# Mutating a nanobody against pyridoxamine 5'-phosphate oxidase

Target, pyridoxamine 5'-phosphate oxidase from Gammaproteobacteria: MSEFYTPTQRKLQDEYNTRDLADHVAAAIVVDELADPHIEFIVARNMFFLSTVDENGFPSCSYKGGAPGFIRILNPNTLVFPNYDGNGMFMSQGNIAATSKVGLLFINFEVPQRIRLRGTAKLLHDGPMVESYPGALTVTEISIEKVWINCARYVHRMEPKGGLSSFLPREDGTYKIAPWKRIDVLQEGITKSERKEAEAIGLITLEEYAEMEALGEVK

Starting nanobody (VHH): EVQLVESGGGLVQPGGSLRLSCAASGRISIGLTMGWFRQAPGQEREFVALIFLADGFTDYSDSAKGRFTISRDNAKNTVYLQMNSLKPEDTGVYFCAASRTGLERPSYWGQGTQVTVSS

Modelled complex:
Amino acid sequence: MSEFYTPTQRKLQDEYNTRDLADHVAAAIVVDELADPHIEFIVARNMFFLSTVDENGFPSCSYKGGAPGFIRILNPNTLVFPNYDGNGMFMSQGNIAATSKVGLLFINFEVPQRIRLRGTAKLLHDGPMVESYPGALTVTEISIEKVWINCARYVHRMEPKGGLSSFLPREDGTYKIAPWKRIDVLQEGITKSERKEAEAIGLITLEEYAEMEALGEVK
Amino acid sequence: EVQLVESGGGLVQPGGSLRLSCAASGRISIGLTMGWFRQAPGQEREFVALIFLADGFTDYSDSAKGRFTISRDNAKNTVYLQMNSLKPEDTGVYFCAASRTGLERPSYWGQGTQVTVSS
């Protein structure tokens, strides 16, 4: 179905007498490729939310962070972003490999605005695009199907407190050791090189780690 | 509206080097991709190299790889093309180009600068 709305969404529009409004809104804001204002907004983001669907039909929502520019627009219907080192669960990547449909939400909290996007994704496991993102395990490539700007009426205005996460990969593709790997009682469970880095930074107790987390100081 | 002004073209012997510059002015933003195309006499413009201003991602044509390096100075809104090991086949007019959607269909062009590689 090439329509923006599903039959169930249409049924609700009829029940609440909003079908004509919904049609006018979609005609005004929903497009099937990126325009310059979308691109300017998206490229400036340092984070977004990724929605994927697993093989059982359950949605997943994941935070994706990076330095501004980590989302690349290759053409009006194609964007890419890196998949950095994580916790080994591969939730988003597994869902993409199995079901391919994705939703993205881009938000600016400082000047409230948001853009929603949906499309079909695939994973790039090697090659120049993956190599061009230091530290990336894979790259997600999205074929964009629909993009629209939503009303920002309920987006709370916020200011950033700090800079970018220090856990983003370095230019050489290496990563800062995760703080939980510095916990003294976990040292036998990590690699030799990780132990050396943890010892160089300084080991912490489980209690110290819990205190740092409670204060939002885990770095 | 973005204006692009190239400089650095000239005559060089085979094996030599040139550095092209492209100064951008107007509504410059992080979402801009800049790059270079070239046009030999009687030929269509062909892609040479691009750079994303936001994160510095670069891409090159096959003929440019290993010999040419594109770079940027965002403080000056300028991109550079360092061309090494020049060959007679590199002769042509080099155009700076820019777009927000990659350089498949550039939105802005400079006037071009002549590069001639001849003994």
């Amino acid at each position: 179905m090439s329509e923006f709305y599903t039959p169930t969404q249409r049924k609700l529009q009829d029940e609440y007498n909003t079908r004509d409004l919904a049609d006018h809104v979609a005609a005004a804001i929903v497009v099937d490729e990126l325009a310059d204002p979308h691109i300017e907004f998206i490229v400036a983001r340092n984070m977004f939310f990724l929605s994927t669907v697993d093989e059982n039909g359950f949605p997943s929502c994941s935070y994706k962070g990076g330095a501004p520019g980590f989302i690349r627009i290759l053409n009006p219907n194609t964007l890419v972003f890196p998949n950095y080192d994580g916790n080994g669960m591969f939730m988003s990547q597994g869902n993409i490999a199995a079901t391919s449909k994705v939703g993205l939400l881009f938000i600016n909290f400082e000047v409230p605005q948001r853009i929603r996007l949906r499309g079909t994704a695939k994973l790039l496991h090697d090659g120049p695009m993956v190599e061009s993102y230091p530290g990336a395990l894979t790259v997600t490539e999205i074929s964009i199907e629909k993009v629209w700007i939503n009303c920002a009426r309920y987006v709370h205005r916020m200011e950033p407190k700090g800079g970018l996460s220090s856990f983003l990969p370095r230019e050489d593709g290496t990563y800062k050791i995760a703080p939980w790997k510095r916990i003294d009682v976990l040292q036998e469970g990590i690699t030799k090189s990780e132990r050396k880095e943890a010892e160089a930074i300084g080991l912490i107790t489980l209690e110290e780690y819990a205190e740092m987390e409670a204060l939002g100081e885990v770095k | 509206e973005v204006q692009l002004v190239e400089s650095g073209g000239g005559l060089v012997q085979p094996g030599g080097s040139l550095r092209l510059s492209c100064a951008a002015s107007g509504r410059i933003s992080i979402g801009l991709t800049m790059g270079w195309f070239r046009q030999a006499p009687g030929q269509e413009r062909e892609f040479v190299a691009l750079i994303f201003l936001a994160d510095g991602f670069t891409d090159y044509s096959d003929s440019a790889k290993g010999r040419f390096t594109i770079s940027r100075d965002n403080a000056k809104n300028t991109v550079y093309l360092q061309m090494n090991s020049l060959k007679p086949e590199d002769t042509g007019v080099y155009f700076c180009a820019a777009s927000r959607t990659g350089l498949e269909r550039p939105s802005y062009w400079g006037q071009g600068t002549q590069v001639t590689v001849s003994s």

Residues are numbered sequentially along each chain, without an antibody numbering scheme. Every structure and outcome here is a computed prediction, untested by experiment.

The site on the target combines a helix bearing D36, I39, E40, V43 and A44, a loop at P68 and G69, a strand from R72 to N75 followed by P76, and a helical patch at M129 and S132. The starting nanobody meets the first helix with CDR1, reaches G69, R72 and the M129 patch with CDR2, and lays CDR3 against D36, I39, E40 and P76. This design is the initial running best.

## Candidate 1: S29T and F57Y

S29 in CDR1 hydrogen-bonds to target E40, while F57 in CDR2 rests against target R72, M129 and S132. Predicted affinity rises, and the pair is carried forward.

T29 keeps the hydrogen bond and also packs against E40, plausibly through its extra methyl group. Y57 holds the same partners as the phenylalanine, and binder R100 gains a salt bridge to target D36. Either mutation could be responsible for the gain.

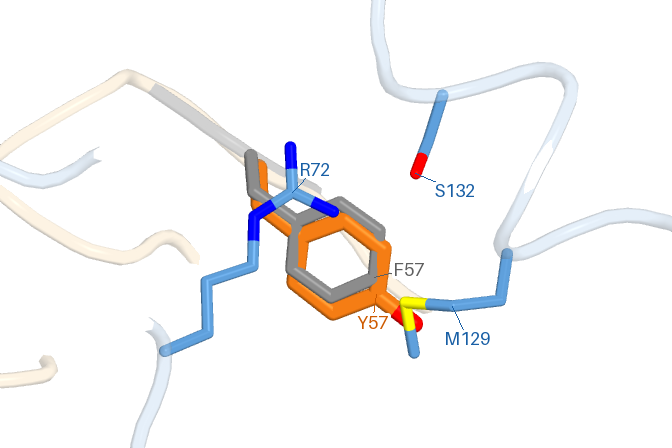
F57Y beside target R72, M129 and S132, with the old side chain gray, the new one orange and target residues blue. Only one of the repeated predictions is pictured each time, with dashes for its possible hydrogen bonds; only those that persist from model to model count as bonds in the text.

## Candidate 2: D55E

D55 in CDR2 lies against target G69 and forms a salt bridge with target R72. With glutamate here, predicted affinity falls sharply.

The model can no longer place the nanobody with confidence. Since the charge is unchanged, length is the likely problem: an extra methylene may push the carboxylate beyond its best position beside R72.

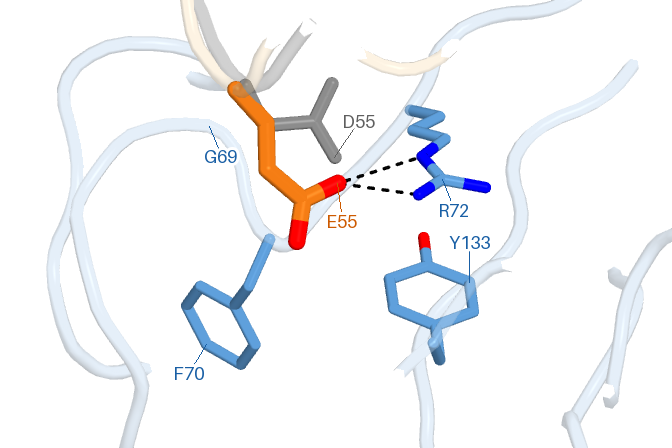
D55E with target G69, F70, R72 and Y133.

## Candidate 3: L32F

L32 in CDR1 has no consistent contact with the target. Predicted affinity falls when it becomes phenylalanine.

F32 only grazes target E40, and binder I30 loses its contact with target V43. The ring may shift CDR1 while offering little in return.

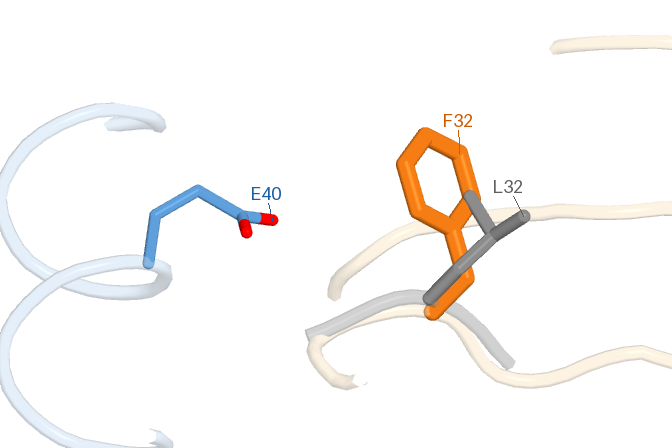
L32F near target E40.

## Candidate 4: G31A

G31 in CDR1 hydrogen-bonds to target E40 through its backbone. Alanine brings a rise in predicted affinity and joins the running best.

A31 nestles against target I39, E40 and V43, though the backbone hydrogen bond is no longer seen. Its methyl group probably fills a small hollow on the helix, and alanine may also make the loop less flexible.

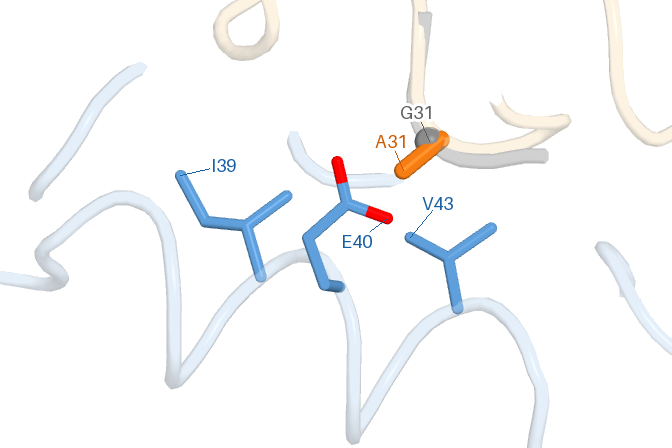
G31A with target I39, E40 and V43.

## Candidate 5: F52M and R100F

F52 in CDR2 leans on target R72 and I73. R100 in CDR3 lies along target D36, I39 and E40, forming salt bridges with the acids. Together, the mutations make predicted affinity fall.

M52 reaches only R72. F100 covers the same residues as the arginine but cannot form salt bridges, and binder T29 loses its hold on E40. Removing a positive charge from this acidic patch is a plausible cost, though it cannot be separated from the change at 52.

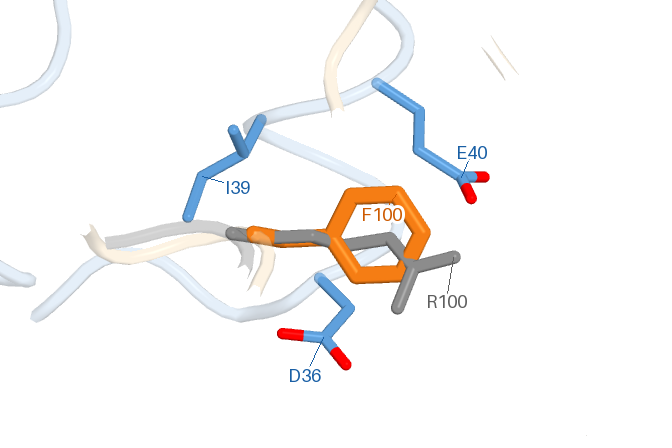
R100F with target D36, I39 and E40.

## Candidate 6: A31K and D55H

Binder A31 sits against target I39, E40 and V43, and binder D55 pairs with target R72 next to G69. The result is a steep fall in predicted affinity.

No reliable binding arrangement emerges. Lysine might seem a partner for E40, but it may be too long for the space alanine occupies, while histidine gives up the negative charge facing R72. Either could be enough.

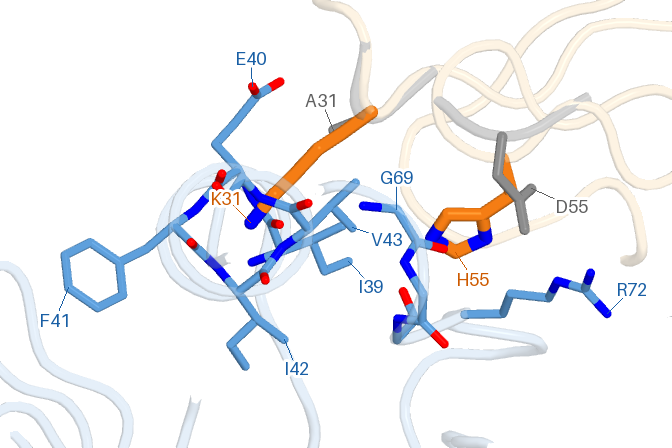
A31K and D55H, overlaid on the earlier design's pose, with target I39, E40, V43, G69 and R72.

## Candidate 7: A31Y

Tyrosine alone now replaces the binder methyl group that touches target I39, E40 and V43. Predicted affinity falls a long way.

The placement of the nanobody becomes uncertain. This single mutation suggests that the hollow has room for a methyl group but not an aromatic ring.

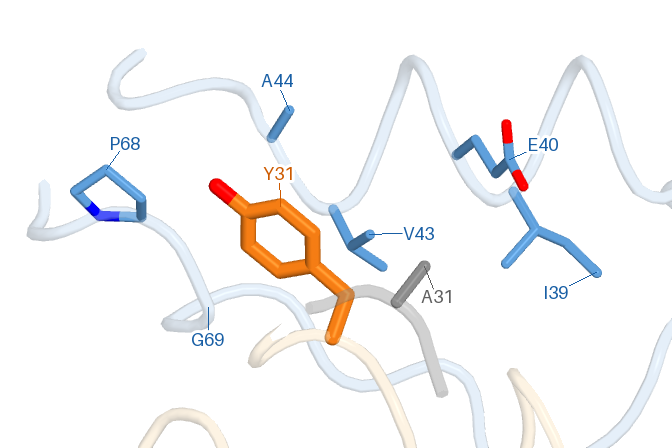
A31Y among target I39, E40, V43, A44, P68 and G69.

## Candidate 8: A31G and F52Q

Binder A31, against target I39, E40 and V43, returns to glycine, and binder F52, against target R72 and I73, becomes glutamine. Predicted affinity falls heavily.

The model finds no convincing pose. Glycine undoes an earlier gain, yet previous designs docked with it, so suspicion also falls on the exchange of a flat, nonpolar ring for a flexible amide at 52.

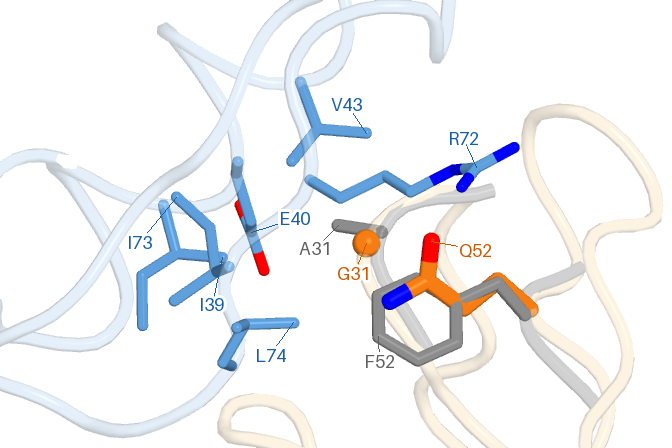
A31G and F52Q with target I39, E40, V43, R72, I73 and L74.

## Candidate 9: T29I and T101V

T29 in CDR1 both touches and hydrogen-bonds to target E40, while T101 in CDR3 contacts target N75 and P76. Replacing both with nonpolar residues causes a large fall in predicted affinity.

I29 still touches E40, but the hydrogen bond is gone. V101 keeps its neighbors and adds target I39. Elsewhere, binder A31 loses E40 and binder F52 loses target I73. The missing hydroxyl at 29 is a reasonable suspect, although neither mutation is tested alone.

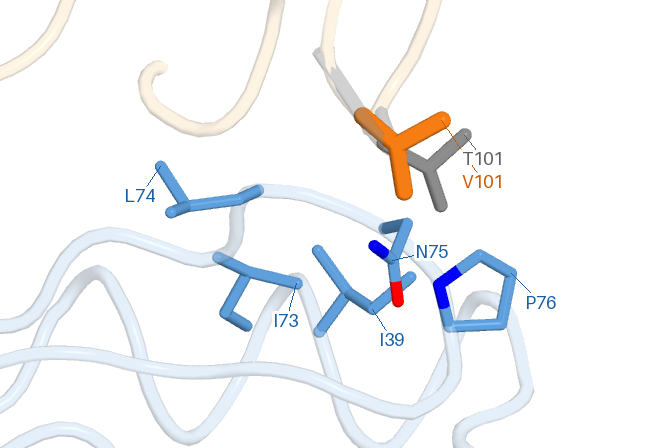
T101V with target I39, I73, L74, N75 and P76.

## Candidate 10: Y57Q

Y57 in CDR2 spans target R72, M129 and S132. With glutamine in its place, predicted affinity falls steeply.

The complex is no longer modelled with confidence. Both phenylalanine and tyrosine support binding in the predictions, so the ring is probably what matters, offering a broad surface to the arginine and methionine side chains.

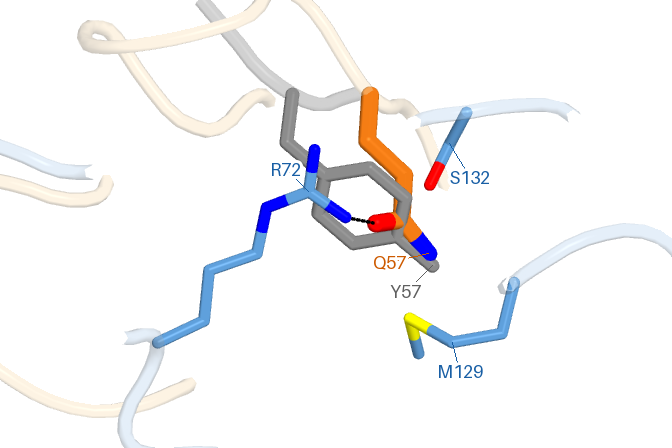
Y57Q with target R72, M129 and S132.

## Candidate 11: T29A and Y57D

Binder T29 supplies a hydroxyl to target E40, and binder Y57 covers target R72, M129 and S132. A large fall in predicted affinity follows these mutations.

No dependable pose remains. Aspartate could in principle pair with R72, but like glutamine it lacks the ring, and alanine cannot make the side-chain hydrogen bond at 29. Both losses may contribute.

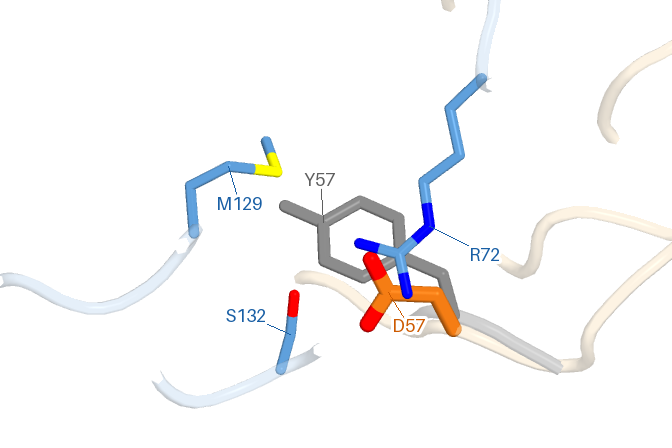
Y57D, superimposed on the earlier design's pose, with target R72, M129 and S132.

## Candidate 12: F52I and D55L

Both CDR2 residues meet target R72, with F52 also touching I73 and D55 touching G69. Predicted affinity falls far below that of the running best.

The model cannot settle on a binding mode. The new aliphatic side chains offer R72 neither an aromatic face nor a countercharge, which may explain the loss.

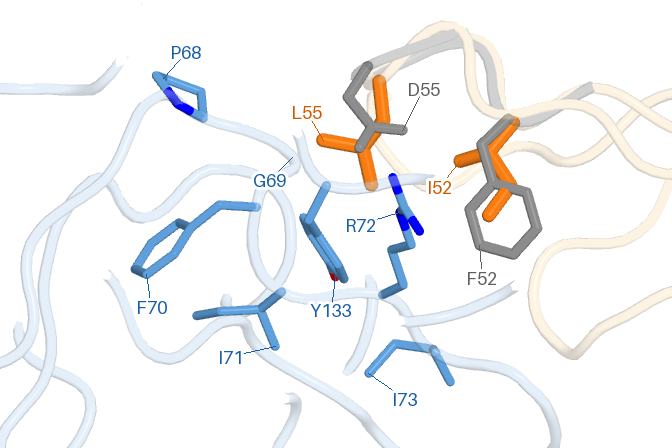
F52I and D55L, placed on the earlier design's pose, with target G69, R72, I73 and Y133.

## Candidate 13: A54G and T101R

A54 in CDR2 only brushes target V43, P68 and G69, and T101 in CDR3 rests on target N75 and P76. Predicted affinity rises, and both mutations enter the running best.

R101 keeps the P76 contact and forms a salt bridge with target D36, which binder R100 gives up while retaining its bridge to E40. G54 remains in light contact with P68 and G69, and binder I30 now reaches P68. Giving each acid its own arginine may help, as may the room that glycine frees beside the target loop. Their shares are unknown.

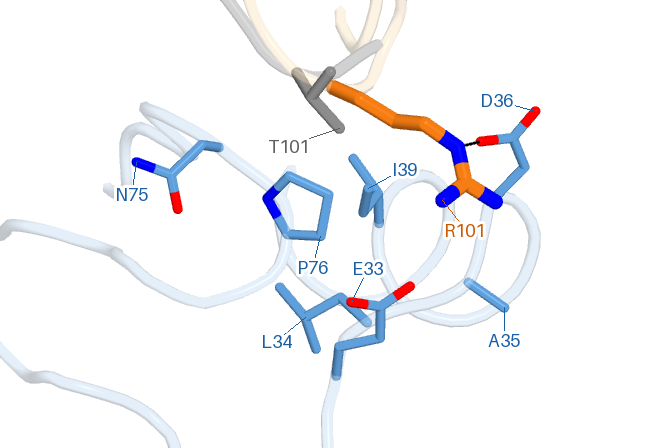
T101R with target D36, I39, N75 and P76.

## Candidate 14: G54F and G102D

Binder G54 skims target P68 and G69, while G102 in CDR3 makes faint contact with target I73 and L74. With side chains at both positions, predicted affinity falls sharply.

The model gives no trustworthy placement. Phenylalanine may crowd the target loop, and aspartate brings a charge next to nonpolar residues. The slight original contacts do not reveal which matters more.

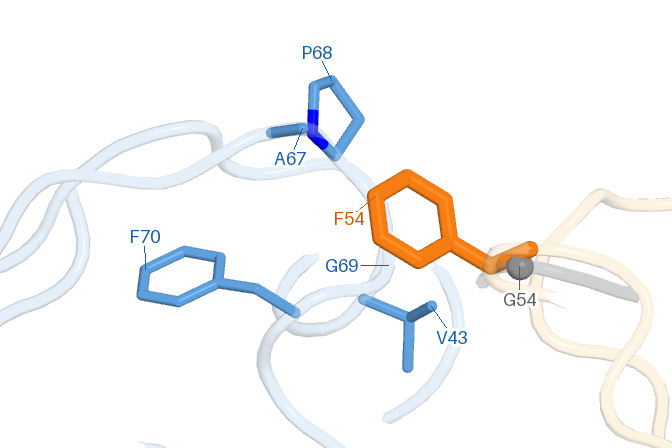
G54F, overlaid on the earlier design's pose, with target V43, P68, G69 and F70.

## Candidate 15: I30Y and D55Y

I30 in CDR1 fits against target V43 and P68, and D55 in CDR2 sits by target G69, bridging to R72. The double tyrosine mutation produces a steep fall in predicted affinity.

The nanobody's position is left uncertain. Both sites gain bulk, and 55 loses its charge. Because even glutamate is poorly tolerated at 55, this result says little about position 30 by itself.

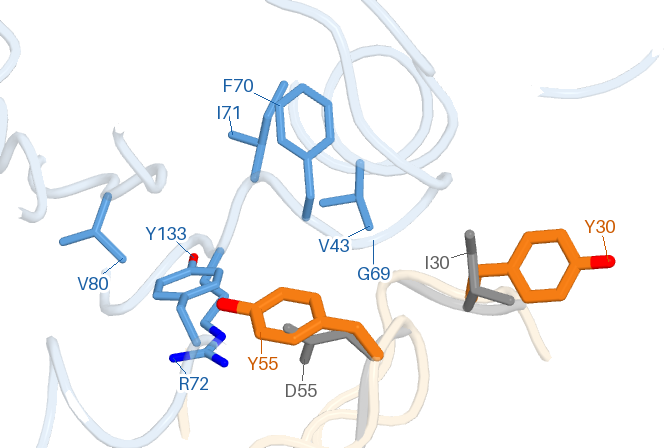
I30Y and D55Y, laid over the earlier design's pose, with target V43, G69, R72 and Y133.

## Candidate 16: A31R and F52W

Binder A31 tucks against target I39, E40 and V43, and binder F52 contacts target R72 and I73. Predicted affinity falls substantially when both are enlarged.

No well-defined complex is predicted. Arginine repeats the pattern of lysine and tyrosine at 31, consistent with a shortage of space. Tryptophan may also be too large, but its effect is not isolated.

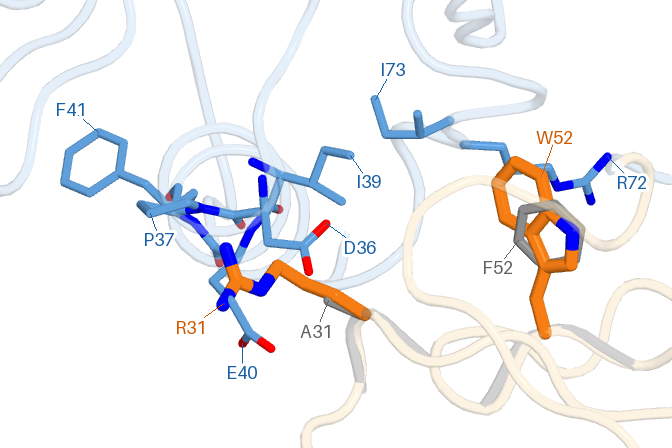
A31R and F52W, set on the earlier design's pose, with target I39, E40, R72 and I73.

## Candidate 17: D55S and R100W

Binder D55 touches target G69 and pairs with R72, while binder R100 runs along target D36, I39 and E40 and pairs with E40. Here predicted affinity falls by a wide margin.

The model loses confidence in the docking. Each mutation removes a charge needed for a salt bridge, so the likely cost is lost complementarity with both the basic strand and the acidic helix.

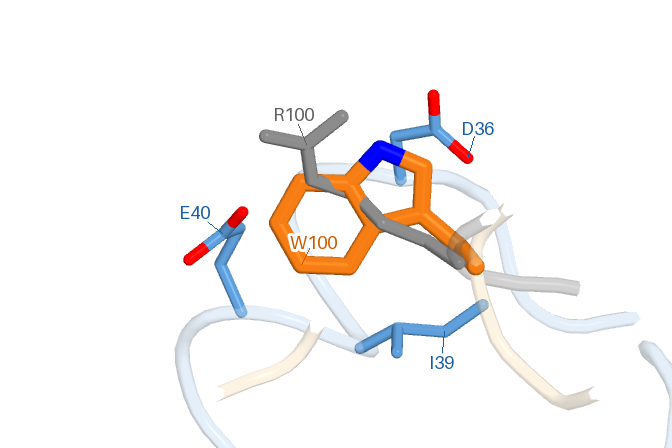
R100W, superimposed on the earlier design's pose, with target D36, I39 and E40.

## Candidate 18: F52Y and G102L

Binder F52 lies on target R72 and I73, and binder G102 just reaches target I73 and L74. The pair brings a large fall in predicted affinity.

Y52 contacts target V43, G69 and R72 and hydrogen-bonds to the backbone of G69 and I71. L102 touches L74 and makes a backbone-to-backbone hydrogen bond with I73. However, position 52 no longer rests on I73, and binder Y57 loses target M129. CDR2 may be displaced, but the contacts do not explain so large a loss.

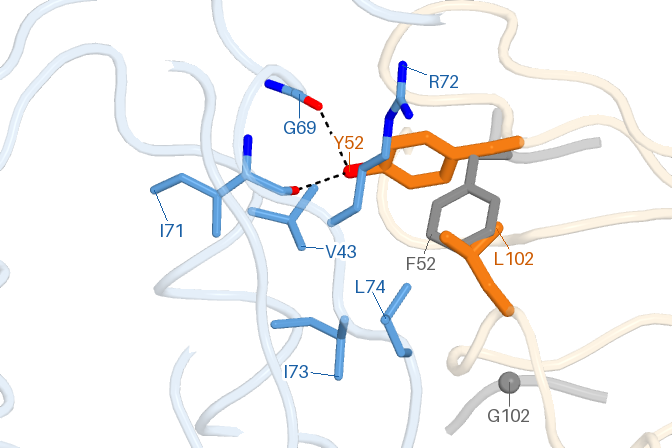
F52Y and G102L with target V43, G69, I71, R72, I73 and L74.

## The resulting design

Candidate 13 is the best overall, carrying S29T, G31A, A54G, F57Y and T101R. Its predicted affinity is far above that of the starting nanobody, and its interface is modelled with confidence.

Final sequence: EVQLVESGGGLVQPGGSLRLSCAASGRITIALTMGWFRQAPGQEREFVALIFLGDGYTDYSDSAKGRFTISRDNAKNTVYLQMNSLKPEDTGVYFCAASRRGLERPSYWGQGTQVTVSS

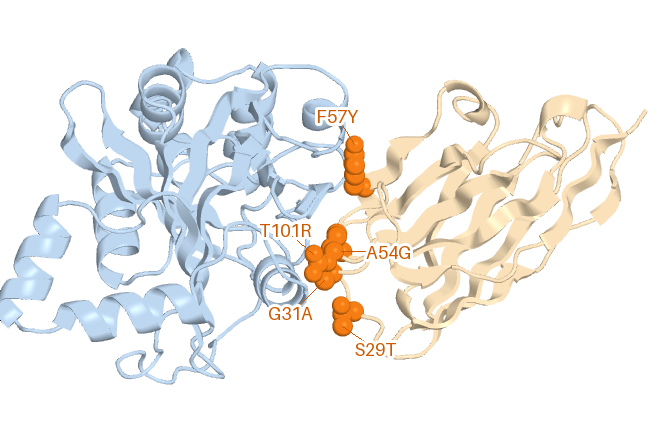
The whole final complex, with the target pale blue, the binder pale orange and side chains that differ from the start as orange spheres.

## What this target wants from a binder

On the target's acidic helix, the predictions favor a hydroxyl at binder position 29 for E40, alanine at 31 against I39, E40 and V43, and arginines at 100 and 101 for E40 and D36. Binder I30 adds nonpolar contact with target V43 and P68.

Around target R72, they favor aspartate at binder position 55, phenylalanine at 52 and an aromatic ring at 57 that extends to M129 and S132. The best design has glycine at both 54 and 102. Support is most direct at 31, 55 and 57, where single mutations are compared, while the other interface preferences rest on contacts and paired changes.

The predictions argue against large side chains at 31, a ring at 32, lengthening or neutralizing D55, removing the ring at 57, and trading R100 for an aromatic residue. They also caution against added contacts that come at the expense of existing ones on the helix or around R72.